# Substitutions at the interface between an antibody Fv and a DUF721 protein

The target was a DUF721 domain-containing protein from Cytophagales, and the sequence used may represent a single domain of it. The site was largely helical, with hydrophobic side chains lying among acidic and basic ones.

Target sequence: MKRYSPDSTRRRNTTPLKEVFEELLDTYRLKDKFSEKTVIKEWDQLMGKTVASRTESLSVRQKILYVKIVSGPLKKEIMMNKSKVLTLIEDKYGKGVINDLVIL

Starting Fv: VH: EVKLEESGGGLVQPGGSMKLSCVASGITLSDYIVSWVRQSPEKGLEWVAEIREILKFPATHYAASVKGRFTISRDDSKSSVYLQMNNLRPEDTGIYYCTTREIGGKKLQYWGQGTSLTVSS VL: DIVLTQSPASLAVSLGQRATISCRASESVSLSGRNFMNWFQQRPGQPPKLLIYAASNLASGVPARFSGSGSGTDFSLNIHPMEEDDTAMYFCQQSLNFPKTFGGGTKLEIK

Predicted structure:
Amino acid sequence: MKRYSPDSTRRRNTTPLKEVFEELLDTYRLKDKFSEKTVIKEWDQLMGKTVASRTESLSVRQKILYVKIVSGPLKKEIMMNKSKVLTLIEDKYGKGVINDLVIL
Amino acid sequence: EVKLEESGGGLVQPGGSMKLSCVASGITLSDYIVSWVRQSPEKGLEWVAEIREILKFPATHYAASVKGRFTISRDDSKSSVYLQMNNLRPEDTGIYYCTTREIGGKKLQYWGQGTSLTVSS
Amino acid sequence: DIVLTQSPASLAVSLGQRATISCRASESVSLSGRNFMNWFQQRPGQPPKLLIYAASNLASGVPARFSGSGSGTDFSLNIHPMEEDDTAMYFCQQSLNFPKTFGGGTKLEIK
Repeated sequence: MKRYSPDSTRRRNTTPLKEVFEELLDTYRLKDKFSEKTVIKEWDQLMGKTVASRTESLSVRQKILYVKIVSGPLKKEIMMNKSKVLTLIEDKYGKGVINDLVIL
Repeated sequence: EVKLEESGGGLVQPGGSMKLSCVASGITLSDYIVSWVRQSPEKGLEWVAEIREILKFPATHYAASVKGRFTISRDDSKSSVYLQMNNLRPEDTGIYYCTTREIGGKKLQYWGQGTSLTVSS
Repeated sequence: DIVLTQSPASLAVSLGQRATISCRASESVSLSGRNFMNWFQQRPGQPPKLLIYAASNLASGVPARFSGSGSGTDFSLNIHPMEEDDTAMYFCQQSLNFPKTFGGGTKLEIK
């Protein structure tokens, strides 16, 4: 009987699963960076020419999209409609790619 | 009950102009992306134009075949979307549908019955 | 413009059997693990109706005998079992990039 002792089979199985998890995590991080770059690249298609032409810069840090807008009235409109903008991003790129929007 | 009703089609000579209207009832139009899609025997279904108005600055997009000739616009107070069509060509002939897609969640999509446009001498 | 090629152009299927319609895109319509391919049904005298969105999700009110699959450039619509009401034109549409192009259509009828 032995008490079942934990056998080498358990340890081998545990080790390969850890390696698979680490590879999945690395793949996920690469997907996130690609998606973030695509959001920046496609900003004009998402928001239209008027918003894009008044956007001075875009960057993503820690899943927050930072948008520098050179128009006071447009800043107000985006801040008042932040959830709609995030919904557009989520609709195309999926949840968890951009979690928040900050207007500079 | 949601209803989209197109109007404004008819017979027009090449080079002429026509304005199509789409009146929506049963939805708050500002929550929807609105498109015009046309259908002909020769080309099947063809996406024509789209308008989003999430900010007070509408985002518009056009098929290459109509860009510069067609203008999509909306008036949410009248629950209406318009397609101004200038310099019409025989290849613009078809049935024009107004279609909406909800922004976000449910992906609900509605289509009108269509309005017929014929561009012919 | 992304060109969508449907095949076959016409298909006749016996009641109760499986119908399969293919759509091939000239470039990938997948982004970040999401597929931007939709399927529409158009019955005679009616406007198009959304059947499938995001390649494999059934639209509201669409029966489970419709299913979609595929990724990248190759997509399929399956109907099983085939019923009389399924006689219609079927169109694929990509929604990744503007213009949001349609396939040429497939006429499906009862054999």

Binder residues carry the prefix HC (heavy chain) or LC (light chain), and residues without a prefix belong to the target. Numbering is sequential along each chain. All structures and binding effects were computed, and none was measured.

In the starting model, CDR-H2 lay against target Met47, Leu74, Glu77, Ile78 and Leu88, while CDR-H3 and the light-chain loops gathered around Asp91 to Gly94. Each variant was compared with the reference, meaning the best design up to that point.

## The light-chain loops

LC S32F was predicted to destabilize the complex. In CDR-L1, LC Ser32 had formed a hydrogen bond with target Ser35, which a phenylalanine side chain cannot do. The variant could not be placed reliably on the target, so its contacts offered no explanation, and the starting design remained the reference.

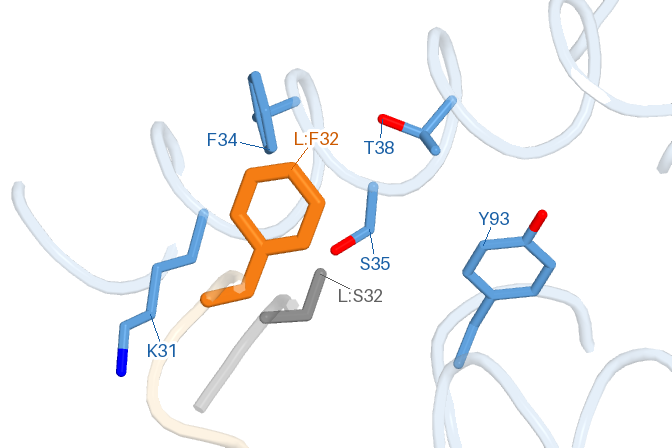
LC S32F laid onto the earlier design's pose near target Phe34, Ser35 and Thr38, with the old side chain in gray, the new one in orange and target residues in blue. Dashes in these pictures mark polar contacts in a single prediction; the text counts only contacts that most of the models share.

With LC L96R, the modelled interface improved. The CDR-L3 leucine had bonded to target Lys92 through its backbone, whereas arginine formed a salt bridge with Glu42. This pairing probably outweighed the cost of bringing a positive charge close to Lys92. Elsewhere, HC Ile103 gained contact with Leu88 and Asp91, and LC Leu31 lost contact with Lys92. The variant became the reference.

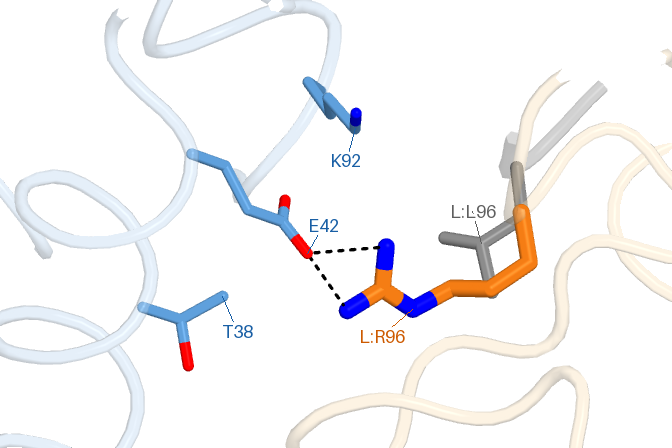
LC L96R with target Thr38, Glu42 and Lys92.

The LC L31R variant scored below the new reference and was set aside. LC Leu31, in CDR-L1, had rested against target Phe34, Thr38 and Tyr93. A charged side chain may be poorly suited to this partly aromatic patch, although no dependable pose was obtained to support that reading.

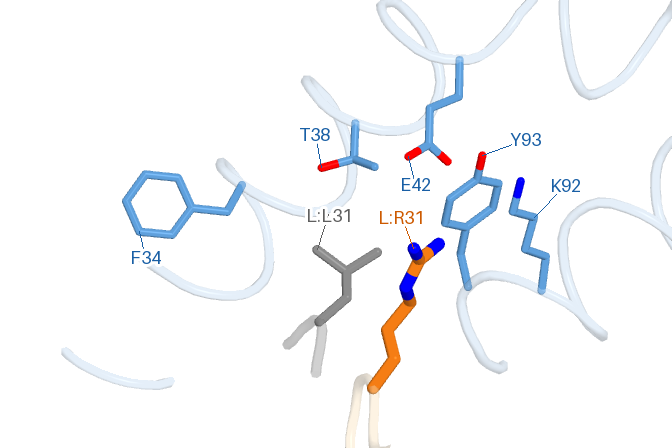
LC L31R with target Phe34, Thr38 and Tyr93.

LC S32F, now made in the LC L96R background, again gave a poorer predicted binder. The Fv adopted a different pose, in which the hydrogen bond to Ser35 gave way to phenylalanine contacts with Met47, Val51, Ile78, Asn81 and Val85. The ring thus found a mostly hydrophobic surface, but apparently at the expense of a better overall arrangement. Serine was retained.

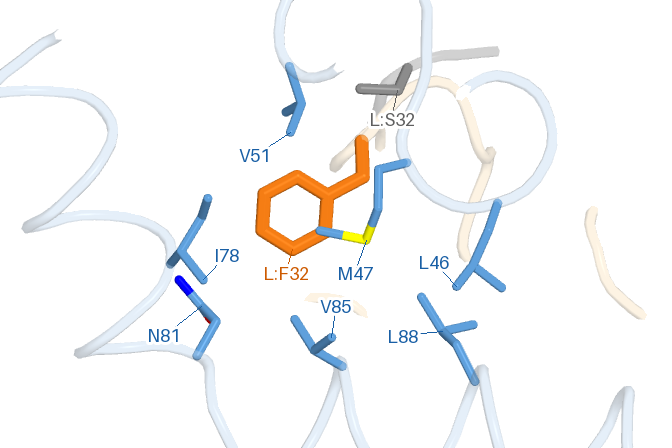
LC S32F with the old binder laid onto the new pose, near target Met47, Val51, Ile78, Asn81 and Val85.

LC F98W was predicted to stabilize the complex. The CDR-L3 phenylalanine had only grazed target Gln45, while tryptophan lay against Glu42, Gln45, Leu46 and Lys92. The larger indole ring probably filled space that the phenyl ring could not span. The backbones of LC Ser95 and LC Arg96 also gained hydrogen bonds to Lys92, although HC Lys107 lost its bond to the Asp91 backbone. The substitution was carried forward with LC L96R.

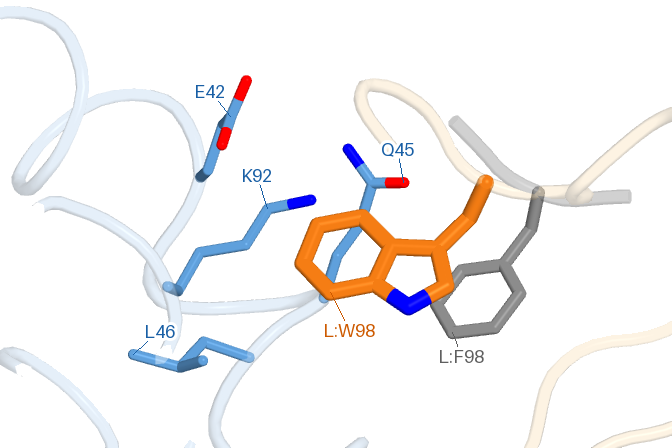
LC F98W with target Glu42, Gln45, Leu46 and Lys92.

## The heavy-chain loops

HC S30R was predicted to be harmless but brought no gain, and it was not adopted. Neither serine nor arginine at this CDR-H1 position made persistent contact with the target, so the added length and charge appeared to have nothing to act on.

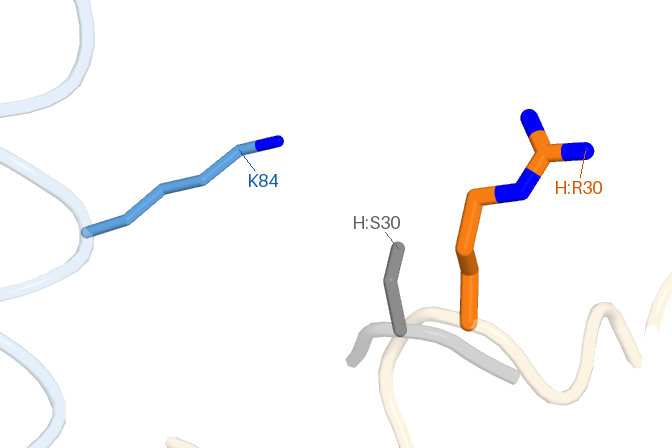
HC S30R with target Lys84.

The modelled interface deteriorated with HC I54T. In CDR-H2, isoleucine had packed against target Met47 and Leu88, and threonine exchanged those contacts for a backbone hydrogen bond to Lys84. The salt bridge between HC Lys56 and Glu77 was also lost. New hydrogen bonds elsewhere apparently did not compensate for a smaller, more polar side chain at a hydrophobic surface, and isoleucine was kept.

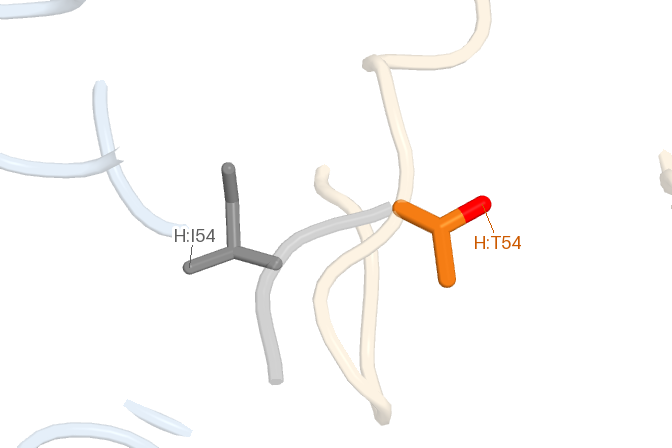
HC I54T with the old binder laid onto the new pose and no target residue close enough to be drawn.

HC I103L gave a poorer predicted binder and was discarded. The CDR-H3 isoleucine had sat against target Leu88 and Asp91, but leucine made only marginal contact with them, and HC Ile54 lost its contact with Met47. Because the two side chains are isomers of similar hydrophobicity, the difference most likely came from the position of the branch.

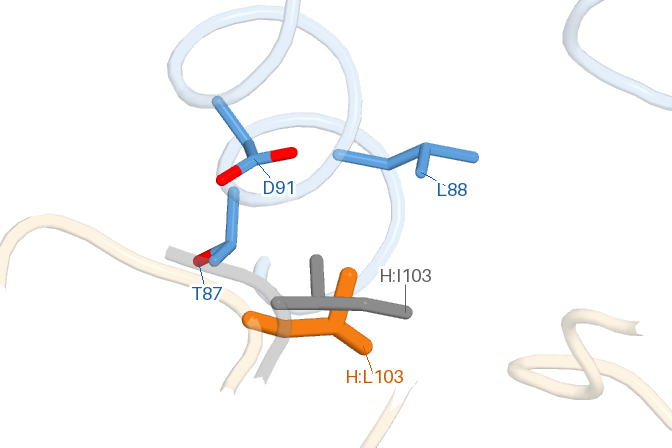
HC I103L with target Thr87, Leu88 and Asp91.

HC K56L was predicted to be harmful. The CDR-H2 lysine had both lain along target Glu77 and formed a salt bridge with it. Leucine preserved the packing without the charge pair, and LC Trp98 lost contact with Leu46. This suggested that the positive charge contributed something that nonpolar contact could not replace, and the reference was unchanged.

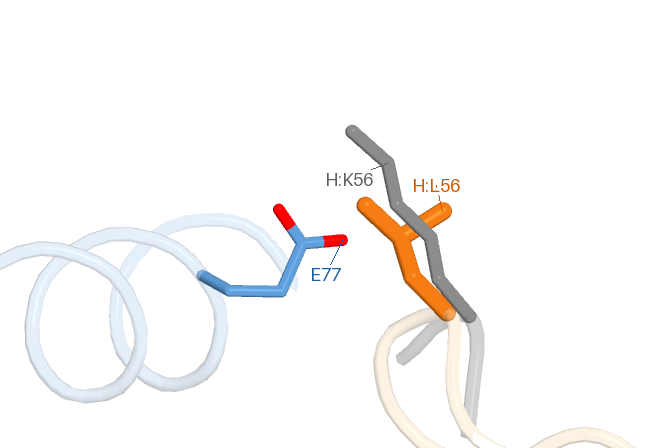
HC K56L with target Glu77.

The HC R52Y variant scored far above the reference. In CDR-H2, arginine had touched target Leu46 and formed hydrogen bonds to the backbones of Gln45 and Leu46. Tyrosine kept the bond to Leu46 and also packed against Leu88. Additional contacts appeared between HC Ile54 and Val85, LC Leu31 and Ser35, and LC Phe36 and Tyr93, while HC Phe57 lost Leu74. A neutral ring tipped with a hydroxyl probably suited these hydrophobic surroundings better than a charged group that is costly to remove from water. This variant became the reference.

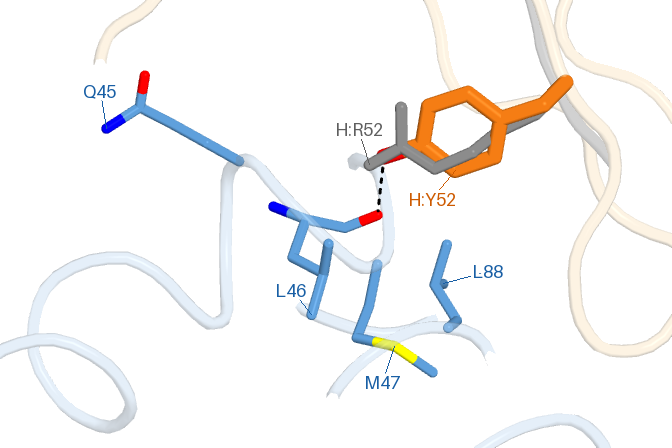
HC R52Y with target Gln45, Leu46, Met47 and Leu88.

## The light chain around target Lys92

LC R96I was predicted to destabilize the complex severely. Isoleucine retained the backbone hydrogen bond to Lys92 but gave up the salt bridge with Glu42 and the contact with Tyr93. Nearby, LC Ser95 lost its bond to Lys92 and LC Trp98 lost contact with Glu42. Arginine, which was kept, had now scored above both leucine and isoleucine, supporting the inference that pairing with Glu42 mattered more than repulsion from Lys92.

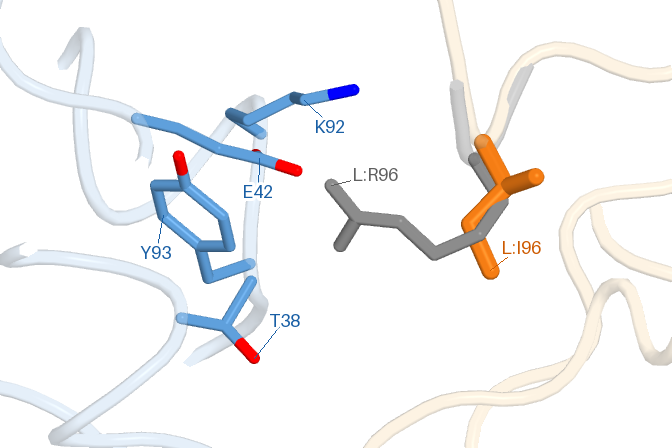
LC R96I with target Thr38, Glu42, Lys92 and Tyr93.

LC N97G left the modelled interface essentially as good as before and was not taken forward. Asparagine and glycine each only brushed target Lys92. Although it lay between two closely engaged CDR-L3 residues, this side chain seemed to contribute little.

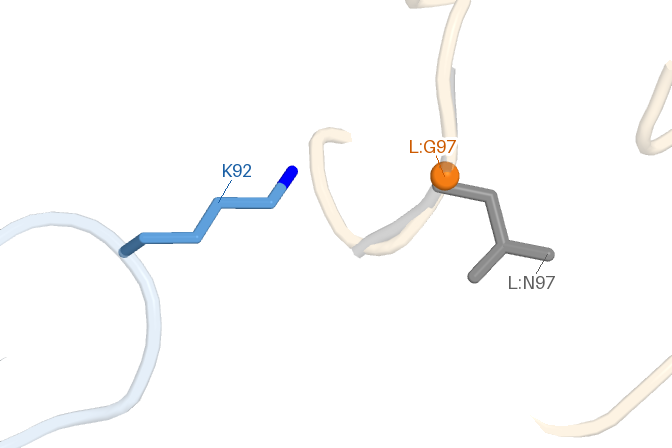
LC N97G with target Lys92.

The LC F36Y variant scored about level with the reference. The CDR-L1 phenylalanine had contacted target Lys92 and Tyr93, whereas tyrosine stayed against Lys92 and bonded to its backbone but no longer packed against Tyr93. CDR-H2 gained contacts with Leu46, Leu74 and Asn81, while HC Ile54 lost Met47 and LC Leu31 lost Ser35. The gains and losses may have cancelled, and phenylalanine was retained.

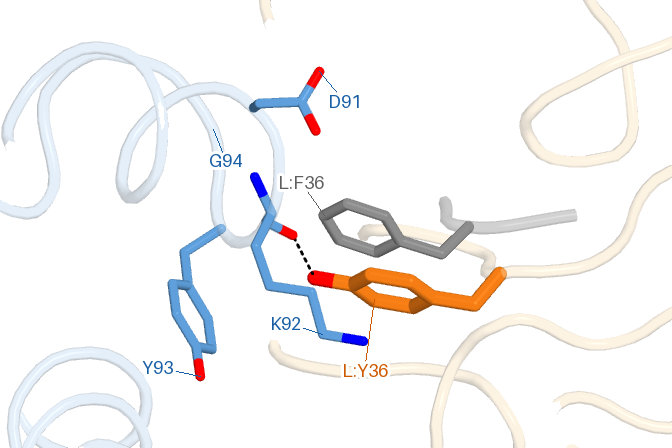
LC F36Y with target Asp91, Lys92, Tyr93 and Gly94.

## The surface from target Glu42 to Thr50

With HC A59L, the modelled interface deteriorated sharply. The CDR-H2 alanine had made light contact with target Leu46, Met47 and Gly48. Leucine packed against Met47, but HC Tyr52 lost its hydrogen bond to Leu46, HC Lys56 lost its salt bridge with Glu77, and HC Leu55 exchanged Val85 for Asn81. The extra bulk probably displaced the loop, so light contact had not necessarily meant spare room. Alanine was kept.

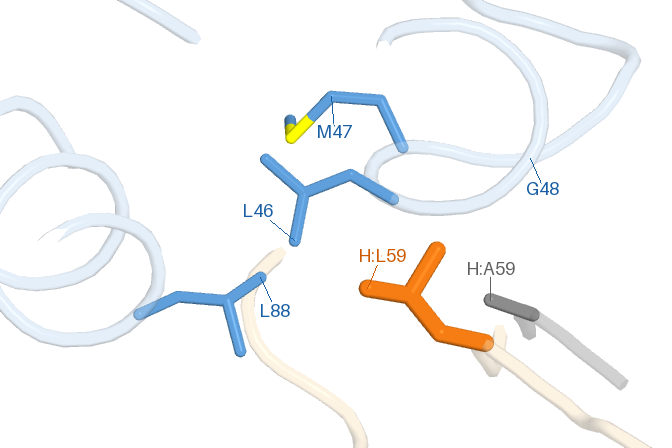
HC A59L with target Leu46, Met47, Gly48 and Leu88.

HC F57L was predicted to be neither helpful nor harmful. Both side chains rested on target Thr50, suggesting that this CDR-H2 contact did not depend on an aromatic ring. The reference stayed as it was.

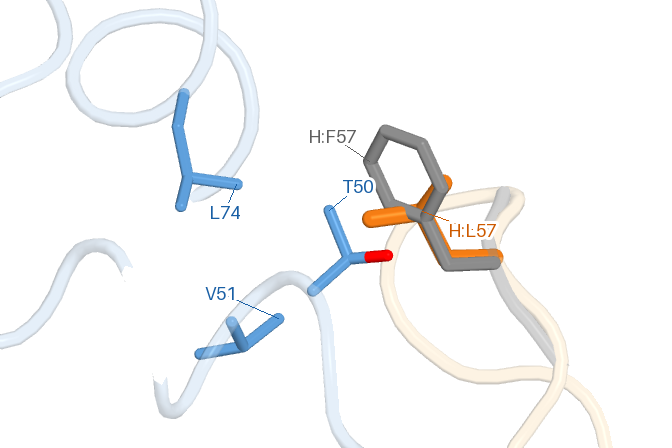
HC F57L with target Thr50, Val51 and Leu74.

LC W98E produced a much poorer predicted binder and was rejected. Where tryptophan had covered Glu42, Gln45, Leu46 and Lys92, glutamate held no lasting contact, even with the oppositely charged Lys92. Backbone hydrogen bonds from HC Gly104 to Asp91 and from LC Ser95 to Lys92 also disappeared. Together with the earlier comparison to phenylalanine, this pointed to a need for a broad packing surface, and repulsion from Glu42 may have added to the penalty.

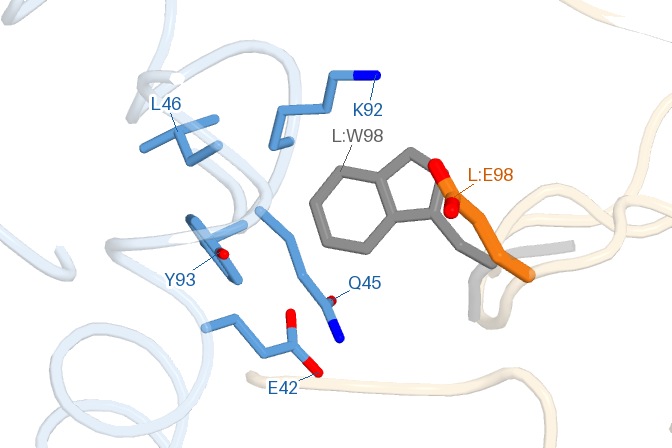
LC W98E with target Glu42, Gln45, Leu46 and Lys92.

## The interface as a whole

The best design was HC R52Y + LC L96R + LC F98W. It scored far above the starting Fv, and its interface was predicted with confidence.

Final Fv: VH: EVKLEESGGGLVQPGGSMKLSCVASGITLSDYIVSWVRQSPEKGLEWVAEIYEILKFPATHYAASVKGRFTISRDDSKSSVYLQMNNLRPEDTGIYYCTTREIGGKKLQYWGQGTSLTVSS VL: DIVLTQSPASLAVSLGQRATISCRASESVSLSGRNFMNWFQQRPGQPPKLLIYAASNLASGVPARFSGSGSGTDFSLNIHPMEEDDTAMYFCQQSRNWPKTFGGGTKLEIK

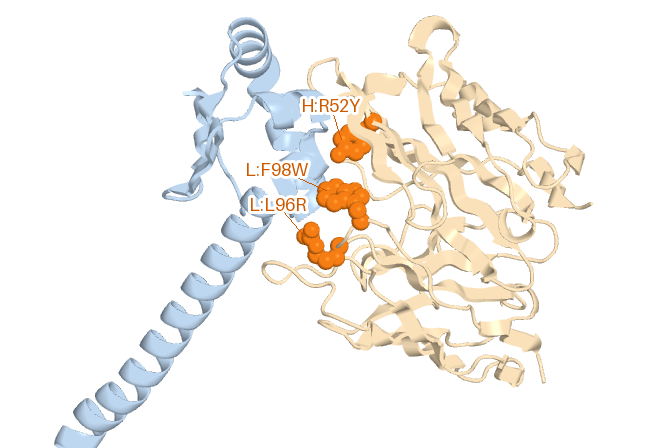
The whole final complex, with the target in pale blue, the binder in pale orange and the side chains that differ from the start as orange spheres.

At the target's hydrophobic surface, the predictions favored uncharged side chains of well-matched shape. Tyrosine at HC 52 joined the Leu46 backbone to Leu88, isoleucine at HC 54 covered Met47, Val85 and Leu88, and isoleucine at HC 103 met Thr87, Leu88 and Asp91. The large ring of tryptophan was preferred at LC 98, between Gln45 and Lys92.

Opposite the target's acidic residues, the predictions favored long, positively charged side chains, with arginine at LC 96 for Glu42 and lysine at HC 56 for Glu77. HC Arg101 paired similarly with Asp91 in the final model, although that position was not varied.

The substitutions examined at HC 30, HC 57, LC 36 and LC 97 made little predicted difference. The models disfavored added bulk at HC 59 or LC 32, arginine at LC 31, glutamate at LC 98, threonine at HC 54, leucine at HC 103, and the exchange of either LC Arg96 or HC Lys56 for an aliphatic residue.